The binder covers a surface made of loops on its target, an Fe2OG dioxygenase domain-containing protein from Sphingomonadales. This patch joins the start of the target chain to a cluster of mostly hydrophobic side chains. All structures and binding effects described here are computed, and none is measured.

Target sequence: MKNVWEVWTSAFTDAECDAIVKRAESYSEQDATIGFSGNLRSDLGYRTSTVRWLDAAREKDIVSRIMDFVRPSNRTNFGVEIDAPYELQFTEYRATNKGHYDWHQDVWLESPRPYARKLSVVVQLSQAQDYKGGEFEFFGLANPGETFLPRGSLLIFPSFLQHRVLPVLDGTRRSLVTWVEGPNWR

Starting binder, a 68-residue minibinder: MKYLVFFILVQLEDGDIRLYVIKKEDDENAEEKALEELKEKIKEEGLDPDKVKIIAFTFIVGENFEIR

The binder presents three strands. On the first, Phe7 and Leu9 lie against target Phe160 and its neighbors. On the second, Asp16 and Ile17 hydrogen-bond to the backbone of target Met1, while Leu19 and Val21 meet target Trp185. On the third, Thr58 hydrogen-bonds to target Gln105, and Ile60 rests on target Val107 and Leu109. Replacements are always in the binder, and the starting design serves as the current lead until a candidate outperforms it.

## Candidate 1: Val61Ile + Glu63Thr

On the third strand, Val61 grazes target Leu109, and Glu63 has no lasting contact. The variant is predicted to bind about as strongly as the current lead, which stays. Ile61 still only grazes Leu109, while Thr63 hydrogen-bonds to target Glu110. Exposed hydrogen bonds compete with water, which may explain the lack of benefit.

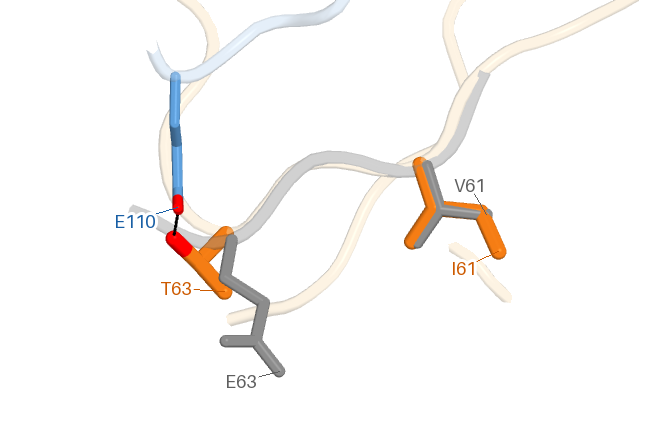
Val61Ile + Glu63Thr near target Glu110, with old side chains gray, new ones orange and target residues blue. Each close-up shows one of several predicted models, with close polar atoms joined by dashes; the text counts only contacts that most of the models share.

## Candidate 2: Leu9Ala

Leu9, on the first strand, nestles against target Val4 and Phe160. With alanine there, modelled binding drops sharply, and the candidate is set aside. The binder can no longer be placed reliably on the target. A methyl group probably cannot fill the hydrophobic space that leucine occupies.

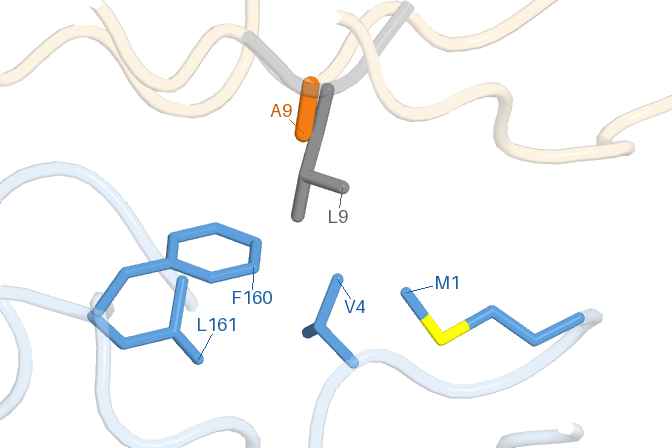
Leu9Ala with target Met1, Val4, Phe160 and Leu161.

## Candidate 3: Val5Thr

Val5, also on the first strand, has no regular target partner. Relative to the current lead, threonine makes the predicted interaction neither stronger nor weaker, so valine stays. The binder shifts position, but Thr5 finds no partner either. A similarly sized polar group seems tolerable here.

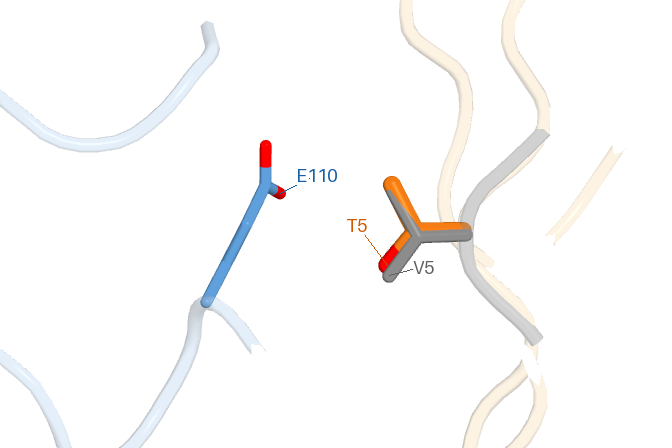
Val5Thr with target Glu110.

## Candidate 4: Phe7Lys + Val21Gly

Phe7 contacts target Val107, Phe160 and Trp185, and Val21 contacts target Trp185 and Arg186. This variant is expected to bind far less strongly and is dropped. No dependable binding arrangement emerges. Lysine brings charge to an oily patch, while glycine removes a side chain and can loosen a strand, so either could be responsible.

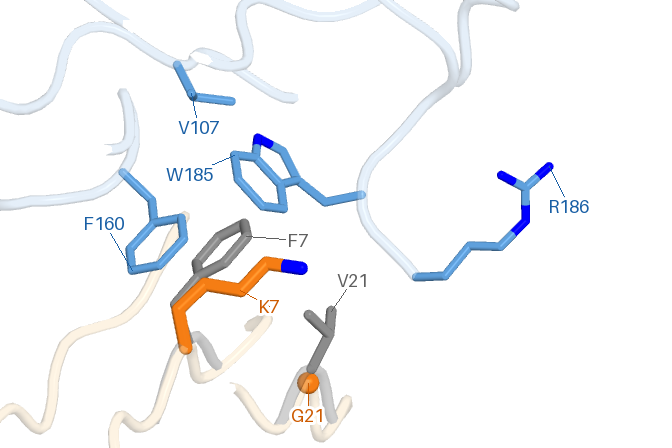
Phe7Lys + Val21Gly with target Val107, Phe160, Trp185 and Arg186.

## Candidate 5: Asp14Glu

Asp14 sits in a loop and brushes target Lys2. With the longer acid, computed binding holds steady, and the current lead remains. Glu14 makes no lasting contact, while binder Asp16 trades its hydrogen bond to target Met1 for a salt bridge with Lys2. These changes may simply cancel.

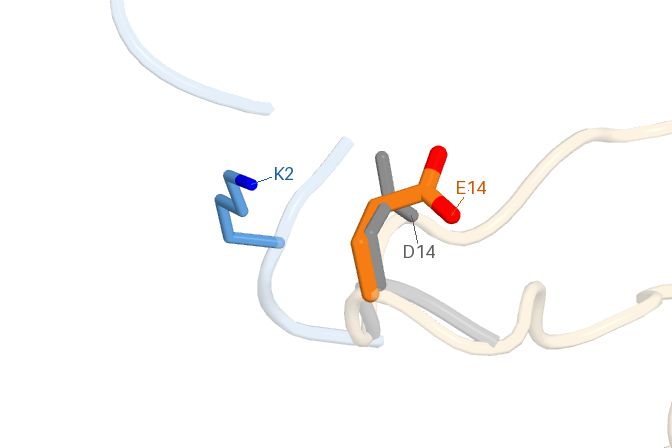
Asp14Glu beside target Lys2.

## Candidate 6: Lys23Asn

Lys23, on the second strand, does not consistently reach the target. Asparagine leaves the predicted interaction about equal and is not kept. It also stays clear of the target, suggesting that the charge here matters little.

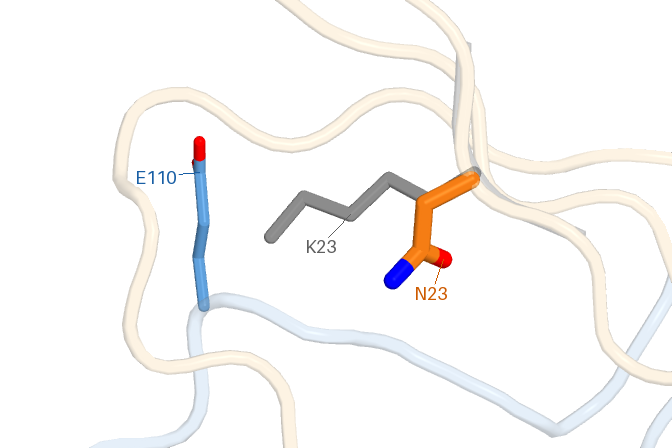
Lys23Asn with target Glu110.

## Candidate 7: Val5Leu + Ile17Met

Val5 lacks a steady partner, whereas Ile17 pairs backbones with target Met1 and leans on Met1 and Val4. The variant is predicted to bind less strongly than the current lead and is discarded. Leu5 stays out of contact. Met17 keeps the pairing and also reaches target Lys2 and Asn3, but binder Leu9 loses target Phe160. The longer side chain may disturb that hydrophobic fit, though neither replacement is tested alone.

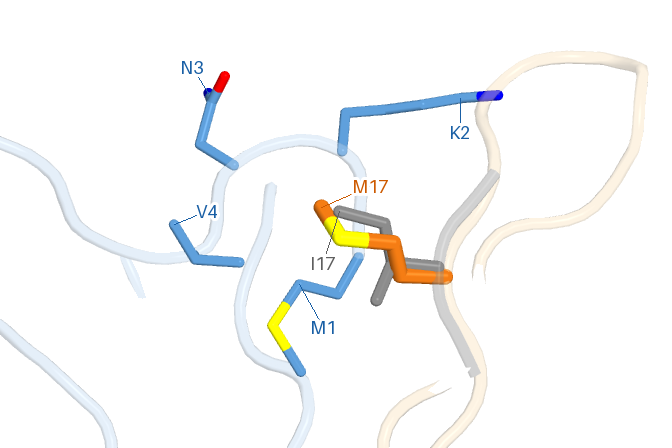
Ile17Met with target Met1, Lys2, Asn3 and Val4.

## Candidate 8: Phe65Tyr

Phe65, in a loop near the binder's end, lightly touches target Glu110. With tyrosine, modelled binding rises, and this becomes the current lead. Tyr65 itself holds no steady contact, although binder Ile60 now reaches target Trp108. The hydroxyl may act indirectly, but the contacts do not clearly explain the gain.

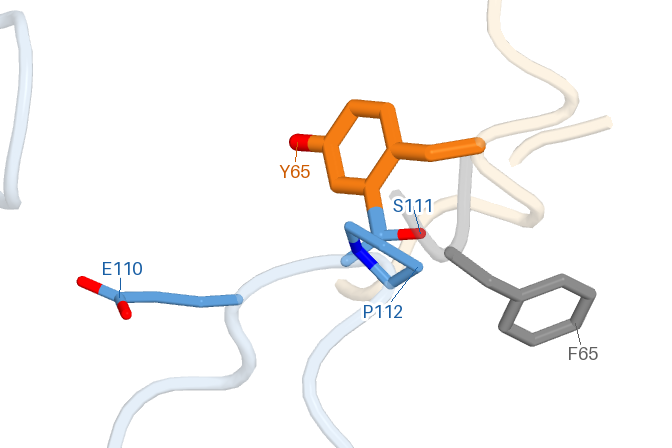
Phe65Tyr near target Glu110, Ser111 and Pro112.

## Candidate 9: Phe7Trp + Asn64Arg

Phe7 lies against target Val107, Phe160 and Trp185, while loop residue Asn64 skims target Ser111. Together the replacements weaken the predicted interaction, and neither is kept. Trp7 retains the same partners, and Arg64 has none. The larger ring might fit less comfortably, but the contacts cannot show which change is costly.

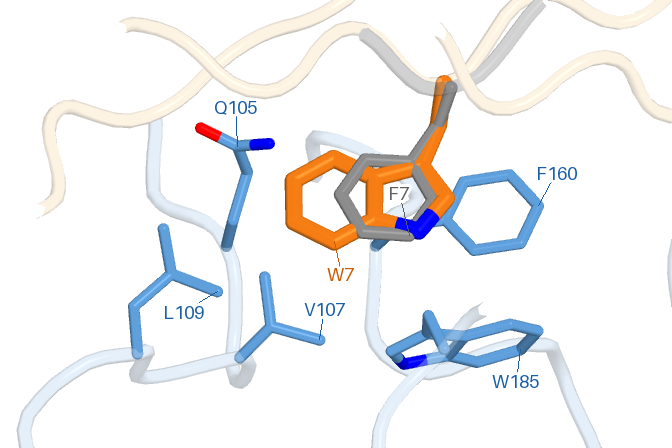
Phe7Trp with target Gln105, Val107, Leu109, Phe160 and Trp185.

## Candidate 10: Tyr3Lys + Tyr65Phe

In the current lead, first-strand Tyr3 rests on target Leu109, and Tyr65 has no fixed partner. This variant is expected to bind less strongly, so both tyrosines stay. Neither new residue holds a contact, and binder Ile60 loses target Trp108. Undoing the helpful Phe65Tyr could explain the decline, as could lysine's poor match to a leucine surface.

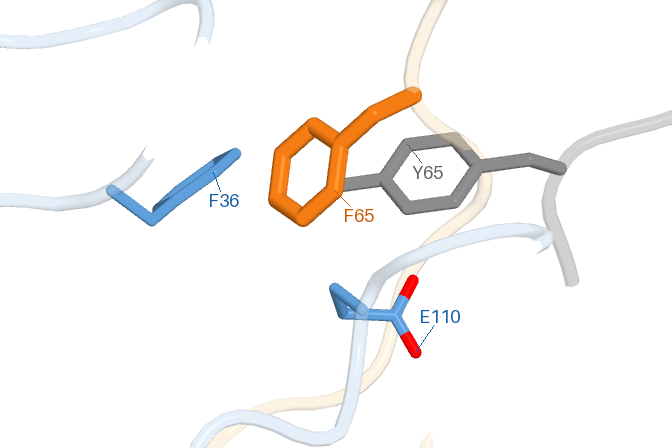
Tyr65Phe with target Phe36 and Glu110, the old binder overlaid on the new pose.

## Candidate 11: Tyr3Arg + Ile67Val

Tyr3 contacts target Leu109, while Ile67, in the binder's tail, has no consistent contact. Computed binding drops, and the current lead stands. Arg3 leaves Leu109, and Val67 just reaches target Trp185. Binder Phe7 also loses target Val107, and Ile60 loses Trp108. Both candidates with a positive charge at position 3 decline, hinting that it suits this spot poorly, though each carries a second replacement.

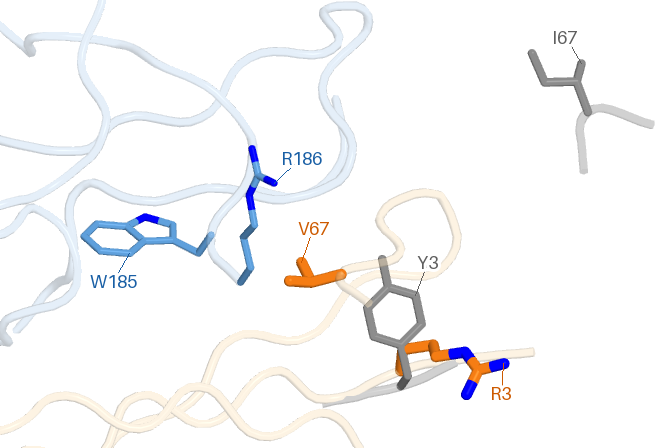
Tyr3Arg + Ile67Val with target Trp185 and Arg186, the old binder overlaid on the new pose.

## Candidate 12: Val5Leu + Ile60Ala

Val5 now grazes target Leu109, and Ile60 spans target Val107, Trp108 and Leu109. The pair strengthens the predicted interaction and becomes the current lead. Leu5 settles against target Leu109 and Trp185, while Ala60 keeps only Leu109. The hydrogen bond to target Gln105 passes from binder Thr58 to the backbone of Phe59. Binder Tyr65 now hydrogen-bonds to the backbone of target Glu110 and lies against Pro112. Less bulk at position 60 may let the sheet reseat, although this candidate cannot separate the two replacements.

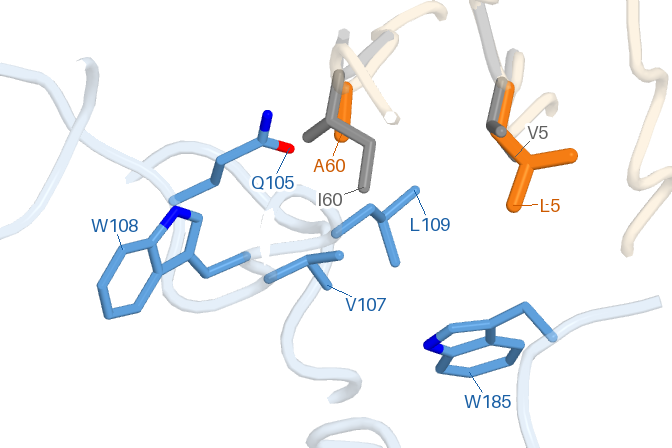
Val5Leu + Ile60Ala with target Gln105, Val107, Trp108, Leu109 and Trp185.

## Candidate 13: Ile17Phe + Phe59Asp

Ile17 meets target Met1 and Val4, and third-strand Phe59 bonds through its backbone to target Gln105. The variant is predicted to bind far less strongly and is dropped. Both backbone bonds survive, and Phe17 spreads onto target Lys2 and Asn3. However, binder Leu9 loses target Phe160, as it does with Met17, and Leu5 loses target Trp185. Crowding at position 17 is plausible, but aspartate, a poor strand former, may also contribute.

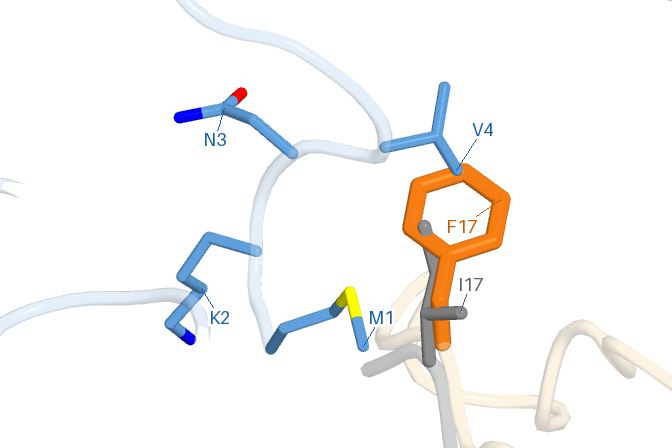
Ile17Phe with target Met1, Lys2, Asn3 and Val4.

## Candidate 14: Phe59Tyr

Phe59 engages target Gln105 through its backbone. With tyrosine, modelled binding holds steady, so phenylalanine stays. The hydrogen bond persists, and the added hydroxyl probably has nothing on the target to reach.

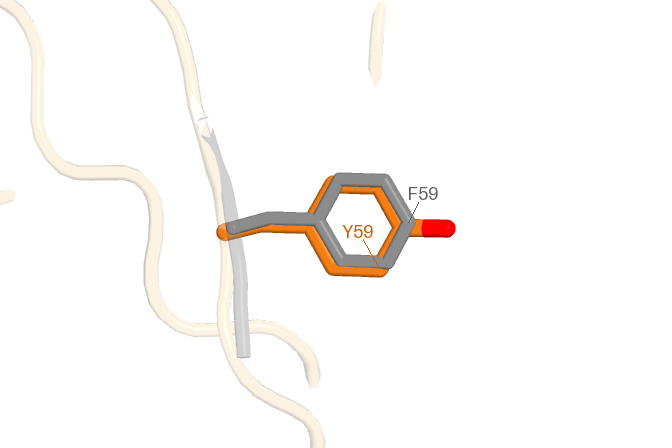
Phe59Tyr, with no target residue near enough to draw.

## Candidate 15: Leu5Val + Phe59Tyr

Leu5 contacts target Leu109 and Trp185, and Phe59 bonds to target Gln105. The predicted interaction is neither stronger nor weaker, leaving the current lead in place. Val5 keeps only Leu109, and Tyr59 merely brushes Gln105. Binder Phe7 gains target Leu109, while Tyr65 moves from the Glu110 to Pro112 stretch onto target Leu109 and Asn184. Since Phe59Tyr alone is neutral, leucine at position 5 appears dispensable, pointing to Ile60Ala as the likelier source of candidate 12's gain.

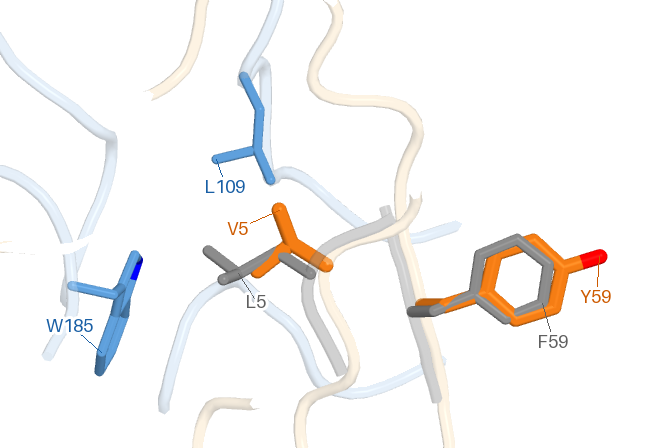
Leu5Val + Phe59Tyr with target Leu109 and Trp185.

## The final design

The best overall is candidate 12, carrying Val5Leu + Ile60Ala + Phe65Tyr. It has a confidently modelled interface and is predicted to bind far more strongly than the starting design.

Final sequence: MKYLLFFILVQLEDGDIRLYVIKKEDDENAEEKALEELKEKIKEEGLDPDKVKIIAFTFAVGENYEIR

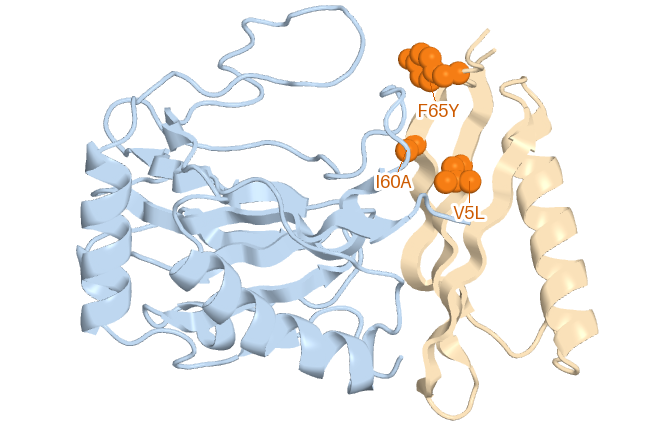
The whole final complex, with the target pale blue, the binder pale orange and side chains that differ from the start as orange spheres.

## What this target wants

The predictions favor a hydrophobic sheet face over target Val4, Val107, Leu109, Phe160 and Trp185. Binder Leu9 has the clearest individual support, with Phe7, Leu19 and Val21 completing that face. Around it, they favor isoleucine at position 17, backbone hydrogen bonds to target Met1 and Gln105, small alanine at 60 and tyrosine at 65. Position 5 accepts valine or leucine, position 59 accepts phenylalanine or tyrosine, and the replacements tried at 14, 23, 61 and 63 make little difference.

The predictions argue against shrinking Leu9. With less certainty, because these replacements come in pairs, they also disfavor positive charge at 3, 7 or 64, tryptophan at 7, longer side chains at 17, glycine at 21 and aspartate at 59. Extra contacts at the rim appear to be worth less than a well-seated hydrophobic center.